# Design review: a minibinder against a cyanobacterial protein

The target was a type I secretion C-terminal target domain-containing protein from Cyanophyceae.

Target sequence: MTVSTNSTTLTLIGSNDRDTLIGTSGHDIIIGGLGGDTLTGGAGFDQFVYESFSDRTDKITDFNPDEDMVVLTDVFAEIGYQGIDPIADGYLQFVQTGSDARVQIDPDGVDGFHAFRTMAILENVTIESLSVGSNVIV

Starting binder, 81 residues: DDNDDSNSLHIIRVILSKKASEKQVRNFLSFLKKVNPKWKPYAVFDEKKGRYAIVVEANSSKGAALALRLVRAFKKKVDSQ

All structures and binding effects described here were predicted by computation, and none was measured.

## Ile11 to Ser and Arg13 to Ala

Once these swaps were made in the binder's first strand, the predicted interaction was strengthened. Both positions kept their backbone hydrogen bonds to the target's strand. Ser11 traded packing against target Thr8 and Leu10 for hydrogen bonds to Thr5 and Ser7, while Ala13 met target Val3 instead of Leu12. The pose shifted, perhaps because smaller side chains made room for the target's N-terminal loop. Both swaps were carried forward.

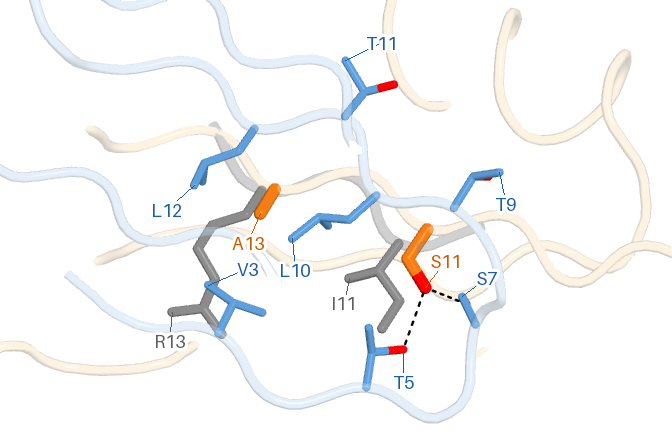
Ile11 to Ser and Arg13 to Ala, with old side chains gray, new ones orange and target residues, including Val3, Thr5 and Ser7, blue. The close-ups each come from a single predicted structure, whose polar contacts are dashed; some don't hold up in repeat predictions, and the text doesn't count them.

## Glu57 to Asp and Leu68 to Arg

Introduced into the best design so far, these swaps impaired predicted binding and were dropped. Glu57, in the third strand, had hydrogen-bonded to target Thr5, and Leu68, in the second helix, had rested against target Thr11 and Ile13. The variant could not be placed reliably, but aspartate may have lacked the reach, and charged arginine may have suited a largely nonpolar contact poorly.

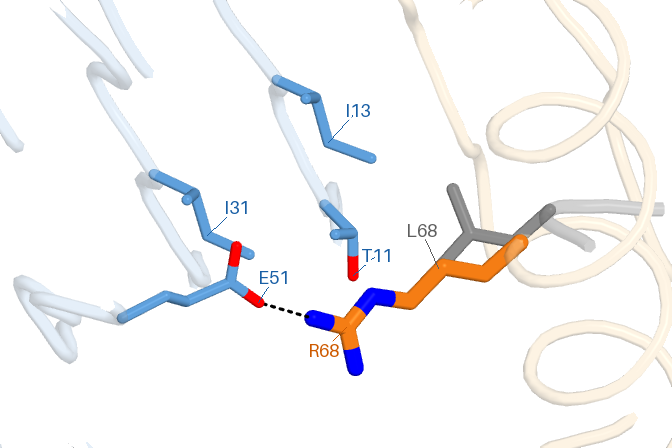
Leu68 to Arg, with target Thr11, Ile13, Ile31 and Glu51.

## Leu68 to Tyr and Arg72 to Met

Judged against the best design so far, these helix swaps diminished predicted binding and were not kept. Tyr68 retained contact with target Ile13 but lost Thr11. Arg72 had lain against target Ile13 and formed a salt bridge with Glu51, whereas uncharged Met72 found no lasting partner.

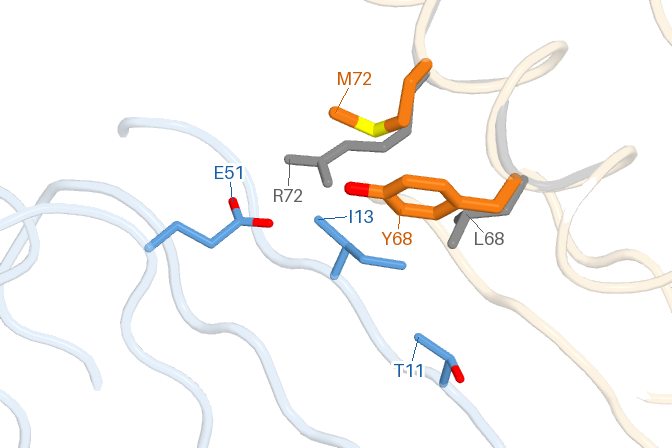
Leu68 to Tyr and Arg72 to Met, with target Thr11, Ile13 and Glu51.

## Ala13 to Ser and Glu57 to Gln

This variant was predicted to grip the target far less tightly and was discarded. Its placement was uncertain, leaving only the old contacts as evidence. Serine would have put a hydroxyl beside nonpolar target Val3, and neutral glutamine may have been a poorer hydrogen-bond partner for target Thr5.

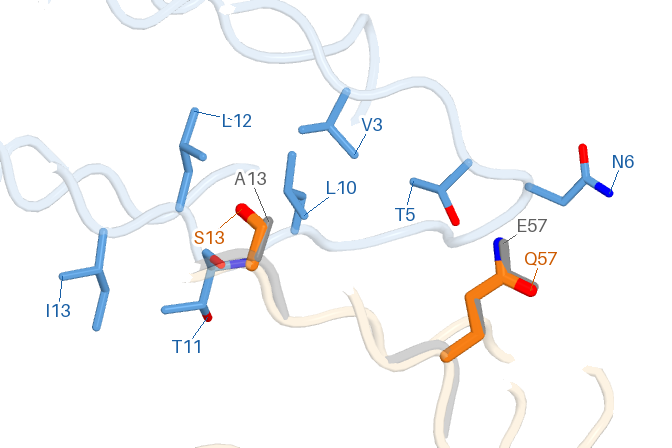
Ala13 to Ser and Glu57 to Gln laid onto the earlier pose, with target Val3 and Thr5.

## Glu57 to Asp and Arg72 to Gly

These swaps left a much weaker predicted binder with no dependable pose, and neither was kept. Glycine removed the side chain that had engaged target Ile13 and Glu51, and it also tends to destabilize helices. Shortening Glu57 again put the hydrogen bond to target Thr5 at risk.

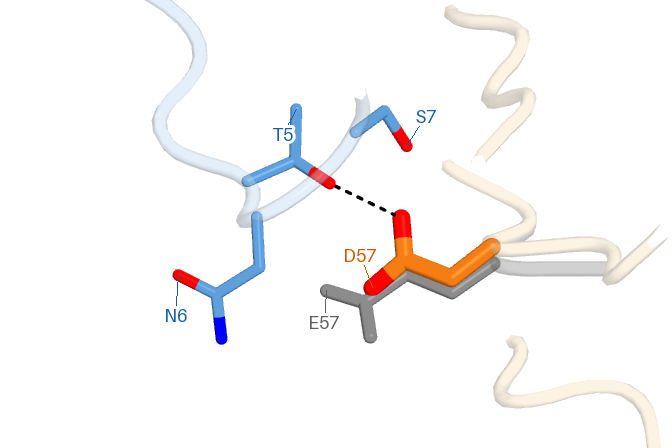
Glu57 to Asp, with target Thr5, Asn6 and Ser7.

## Ser11 to Ile and Ala13 to Met

Once these swaps were made, the modelled interaction was undermined, so Ser11 and Ala13 stayed. Backbone pairing survived, but the larger side chains returned to target Thr8, Leu10 and Leu12, giving up Val3, Thr5 and Ser7. This resembled the starting arrangement and suggested that the loop contacts were worth more than hydrophobic bulk against the strand.

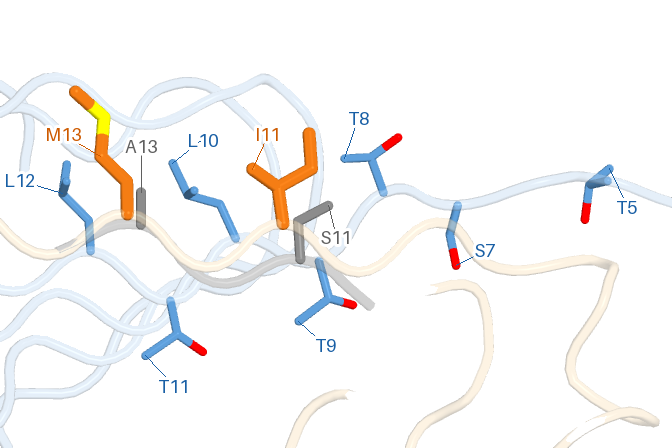
Ser11 to Ile and Ala13 to Met, with target Thr8, Leu10 and Leu12.

## Ser11 to Ile and Ile15 to Leu

When introduced together, these first-strand swaps impaired computed binding and were set aside. Ile11 touched target Leu10 but had no hydroxyl to offer Thr5 and Ser7. Leu15 exchanged target Met1 for Leu21, and binder Leu68 lost target Ile13. Both swapped positions had thus given up contacts near the target's N-terminus.

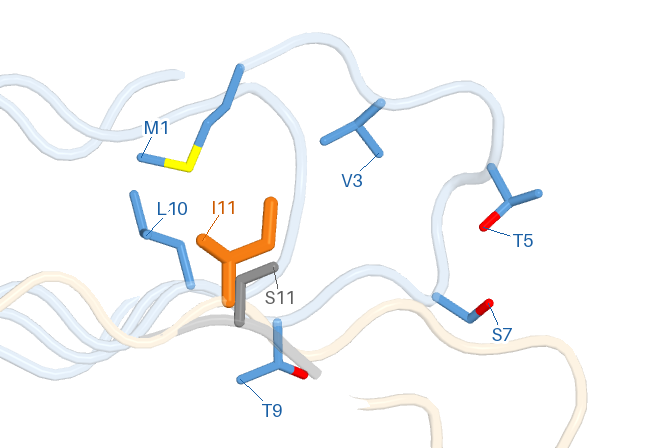
Ser11 to Ile, with target Thr5, Ser7 and Leu10.

## Ser11 to Pro and Ile15 to Val

Relative to the best design so far, this pair reduced predicted binding and was dropped. Proline has no backbone NH to donate, and both Pro11 and binder Leu9 lost their backbone bonds to target Thr9. New contacts, including Val15 with target Ser15 and binder Lys75 with target Ser15 and Asn16, apparently did not offset the disrupted pairing.

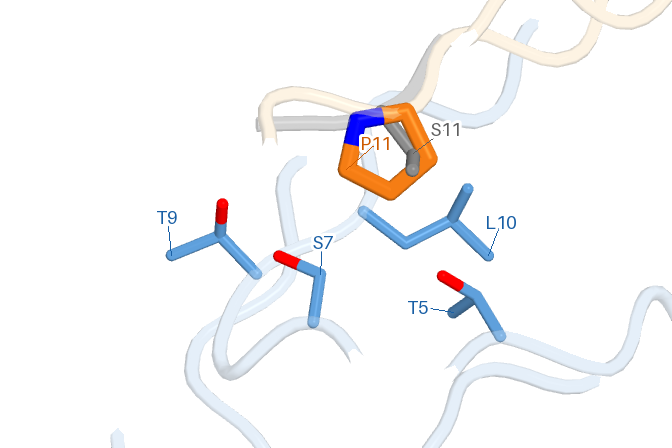
Ser11 to Pro, with target Thr5, Ser7, Thr9 and Leu10.

## Lys49 to Arg and Arg72 to Ala

These swaps left the binder far weaker in prediction and were rejected. No trustworthy pose emerged. Lys49, in a loop, had only grazed target Arg18, and arginine preserved its charge. Losing Arg72's contacts with target Ile13 and Glu51 seemed the likelier cause, although the swaps were not tested separately.

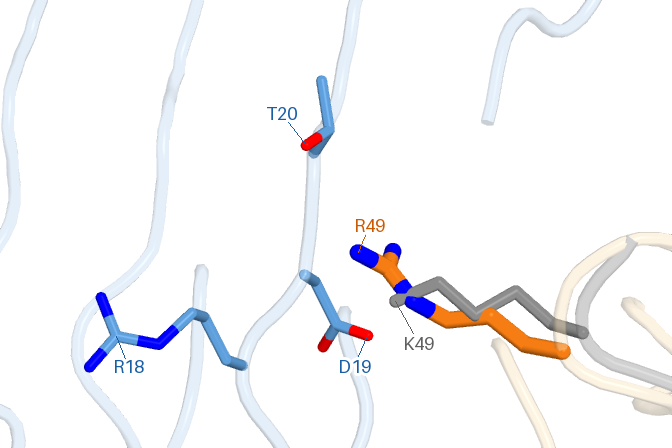
Lys49 to Arg, with target Arg18, Asp19 and Thr20.

## Ile15 to Trp and Ser17 to Thr

This form of the binder was predicted to grip the target far more tightly. Trp15 kept the backbone bond to target Ile13 and the packing against Met1 and Gly14, and with its broad ring it also reached Val3 and Ser15. In the following loop, where Ser17 had lacked a stable partner, Thr17 lay against target Asn16 and hydrogen-bonded to its backbone. Binder Arg51 also gained a salt bridge with target Asp17. Either swap could have driven the gain, and both were carried forward.

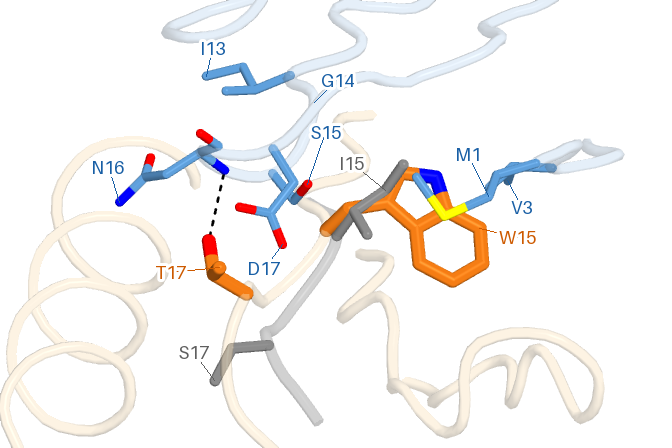
Ile15 to Trp and Ser17 to Thr, with target Met1, Val3, Ser15 and Asn16.

## Ser11 to Ile and Thr17 to Ser

With these reversions made, the predicted interaction was severely undermined, and neither was retained. The pose was unreliable. Ser11 had sat against target Thr5, where isoleucine may have been too bulky, and removing Thr17's methyl group may have loosened the hold on target Asn16.

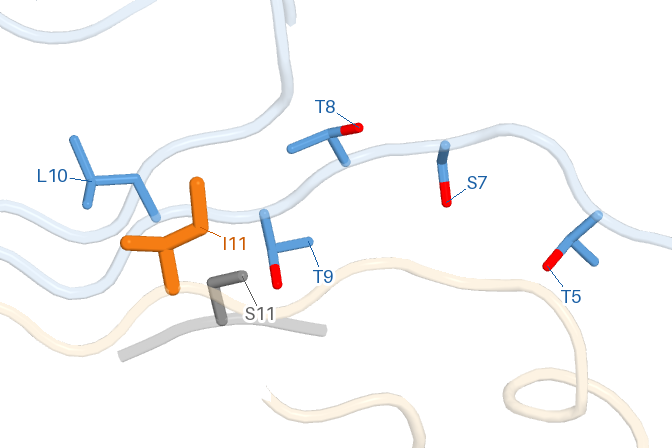
Ser11 to Ile, with target Thr5, Ser7, Thr8 and Leu10.

## His10 to Gln and Arg51 to Lys

Introduced into the best design so far, these swaps improved predicted binding, and both were carried forward. Gln10, like the histidine, only brushed target Ser7 and Thr9. In the third strand, Lys51 kept the hydrogen bond to target Ser15, also packed against it, and formed salt bridges with both Asp17 and Asp19, where arginine had last engaged only Asp17. Binder Lys49 gained contact with target Met1. Lysine's compact charged tip may have fitted better between the acids, though a contribution from Gln10 could not be excluded.

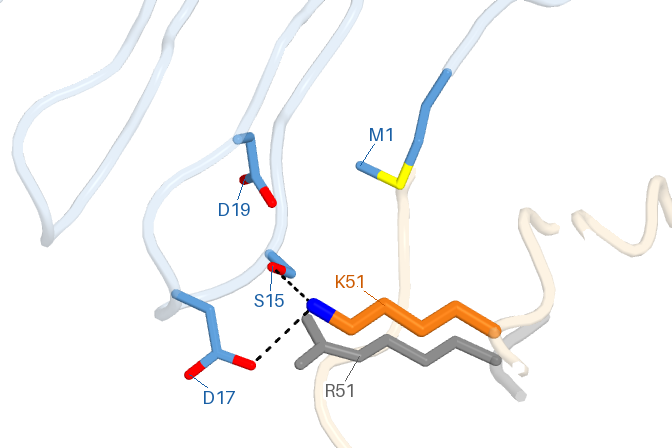
Arg51 to Lys, with target Ser15, Asp17 and Asp19.

## Lys19 to Thr and Leu68 to Ile

Compared with the best design so far, this pair conferred poorer predicted binding and was dropped. Neither residue at loop position 19 held on to the target, yet nearby binder Thr17 lost its contacts with target Asn16, possibly through a change in loop shape. Ile68 kept target Thr11 but no longer reached Ile13.

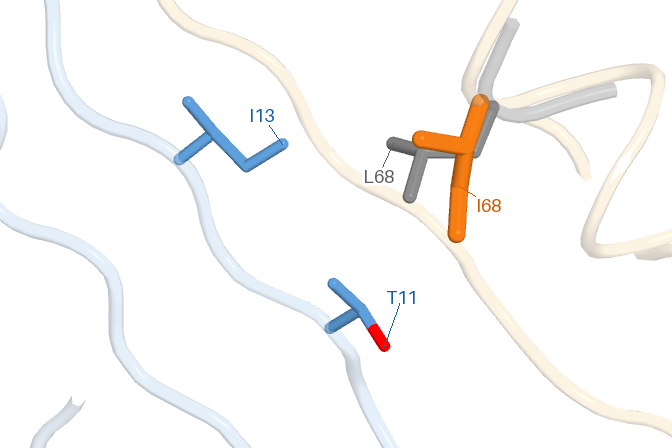
Leu68 to Ile, with target Thr11 and Ile13.

## Asn7 to Ser and Leu9 to Met

This variant was expected to grip the target about as tightly as the best design so far, and was not adopted. Binder Ser7, at a previously unengaged loop position, only skimmed target Thr8. Met9 still rested against target Ser7 but lost the backbone bond to Thr8, suggesting some tolerance at this end of the first strand.

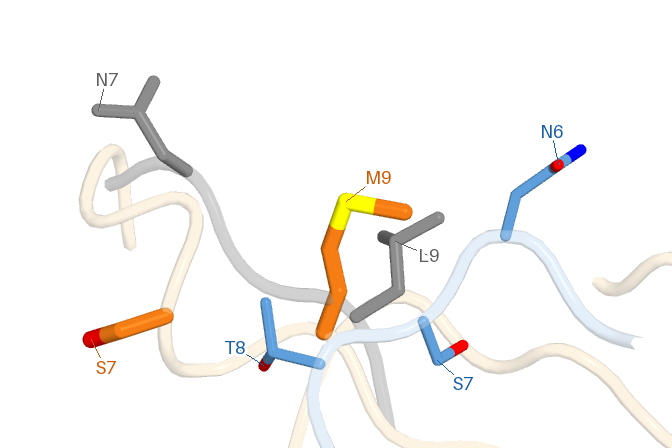
Asn7 to Ser and Leu9 to Met, with target Asn6, Ser7 and Thr8.

## Leu9 to Met and Leu16 to Ile

These swaps left a far weaker predicted binder, which could not be positioned with confidence and was discarded. Met9 had been tolerated in the preceding variant, so suspicion fell on Ile16 or the combination. Leu16 had made only glancing contact with target Ser15, which did not explain the loss. Branching close to the backbone may have disturbed the loop between binder Trp15 and Thr17.

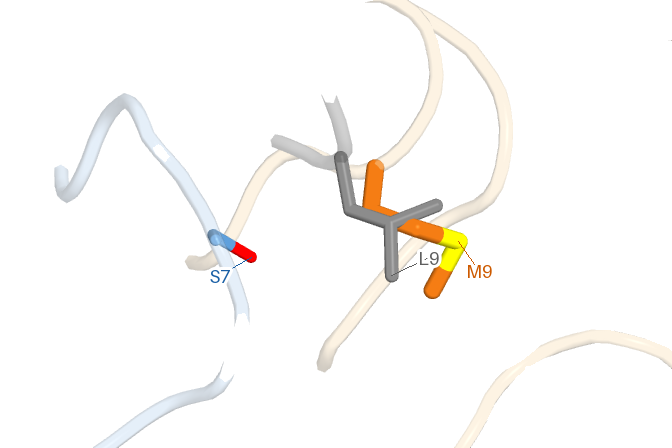
Leu9 to Met laid onto the earlier pose, with target Ser7.

## Tyr42 to Ser and Leu68 to Ile

After these swaps, the computed interaction was roughly preserved, and the best design so far stood. Ser42, in the second strand, lost tyrosine's hydrogen bond to the backbone of target Ser4, and Ile68 again lost target Ile13. Either those contacts were dispensable, or a new hydrogen bond from binder Lys75 to target Asn16 may have compensated.

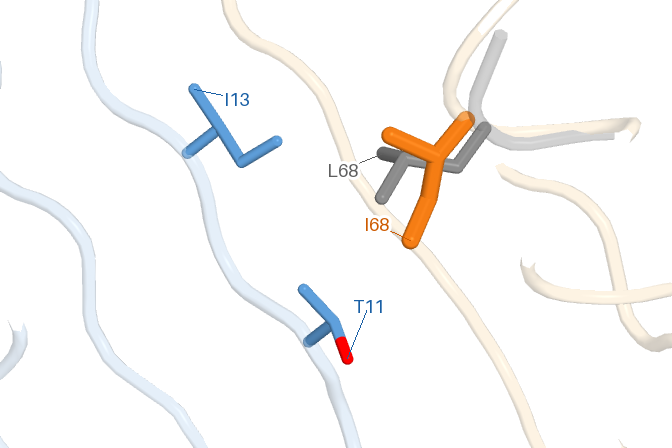
Leu68 to Ile, with target Thr11 and Ile13.

## Trp15 to Leu and Tyr42 to Met

When introduced into the binder, this pair impaired predicted binding and was not kept. The smaller Leu15 missed target Val3, and Met42 lost the bond to target Ser4. Binder Lys49 also lost target Met1, and binder Lys51 its bonds to target Ser15 and Asp19. Since removing Tyr42 had just been tolerated, losing tryptophan was the likelier cause.

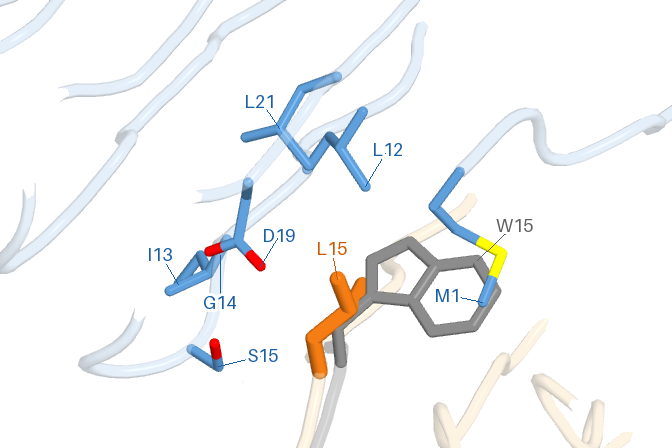
Trp15 to Leu, with target Met1, Gly14, Ser15 and Asp19.

## Asn7 to Arg and Asp46 to Glu

Against the best design so far, these swaps diminished modelled binding and were dropped. Arg7 found no steady partner, and Glu46, in the second strand, touched target Met1 as aspartate had. Elsewhere, binder Leu9 lost its backbone bond to target Thr8, and binder Thr17 let go of target Asn16. The swapped residues' own contacts did not explain why.

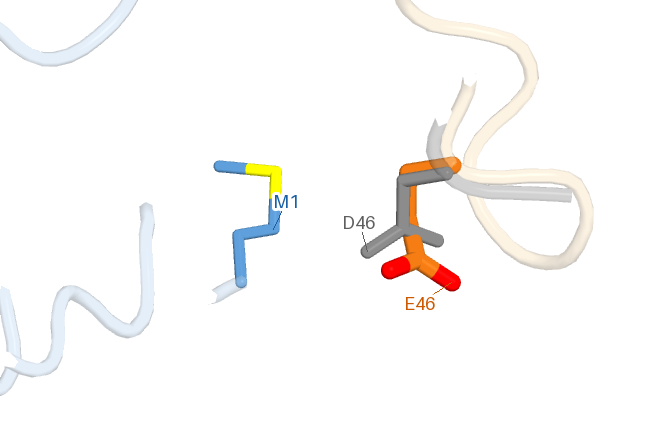
Asp46 to Glu, with target Met1.

## Trp15 to Ile and Asp79 to Tyr

These swaps left a much weaker predicted binder and were rejected. Ile15 gained target Leu12, Leu21 and a backbone bond to Ser15, but lost Val3. Tyr79, in the second helix, settled against target Asn16, which aspartate had scarcely reached, and may have displaced binder Thr17, whose contacts there vanished. Binder Lys49 lost target Met1 too. The new contacts appeared to be poor substitutes for the old.

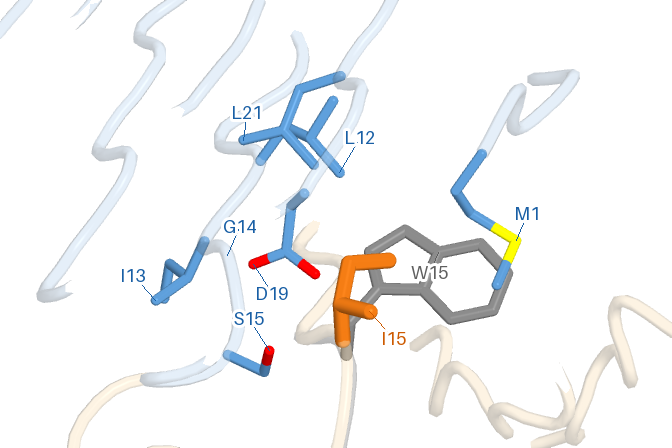
Trp15 to Ile, with target Met1, Leu12, Ser15 and Leu21.

## The resulting design and what the target favored

The best design overall combined His10 to Gln, Ile11 to Ser, Arg13 to Ala, Ile15 to Trp, Ser17 to Thr and Arg51 to Lys. It was predicted to bind far better than the starting binder, and its interface was modelled with confidence.

Final sequence: DDNDDSNSLQSIAVWLTKKASEKQVRNFLSFLKKVNPKWKPYAVFDEKKGKYAIVVEANSSKGAALALRLVRAFKKKVDSQ

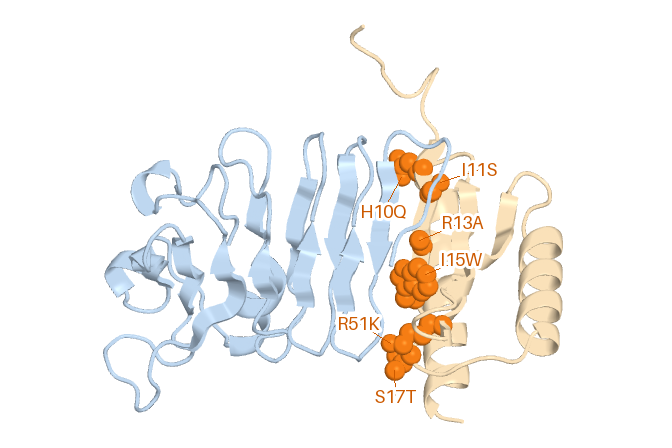
The whole final complex, with the target pale blue, the binder pale orange and side chains that differ from the start as orange spheres.

The predictions favored a binder strand paired backbone to backbone with target Thr8, Thr9, Thr11 and Ile13, with side chains that accommodated the target's N-terminal loop. That meant a small polar serine at binder position 11 beside target Thr5 and Ser7, a small nonpolar alanine at 13 against target Val3, and a broad tryptophan at 15 spanning target Met1, Val3, Gly14 and Ser15.

Around that strand, they favored binder Thr17 against target Asn16, binder Lys51 bridging target Asp17 and Asp19, and binder Arg72 engaging target Ile13 and Glu51. An aliphatic residue at binder position 68 suited target Thr11, while binder positions 9 and 42 appeared more forgiving.

Every variant carried two swaps, so these individual preferences remained inferences. With that limit, the predictions argued against isoleucine or proline at binder position 11, larger or polar residues at 13, smaller replacements for Trp15, and changes that pulled Thr17 away from the target. Every variant that replaced binder Leu16, Glu57 or Arg72 was also predicted to bind less well.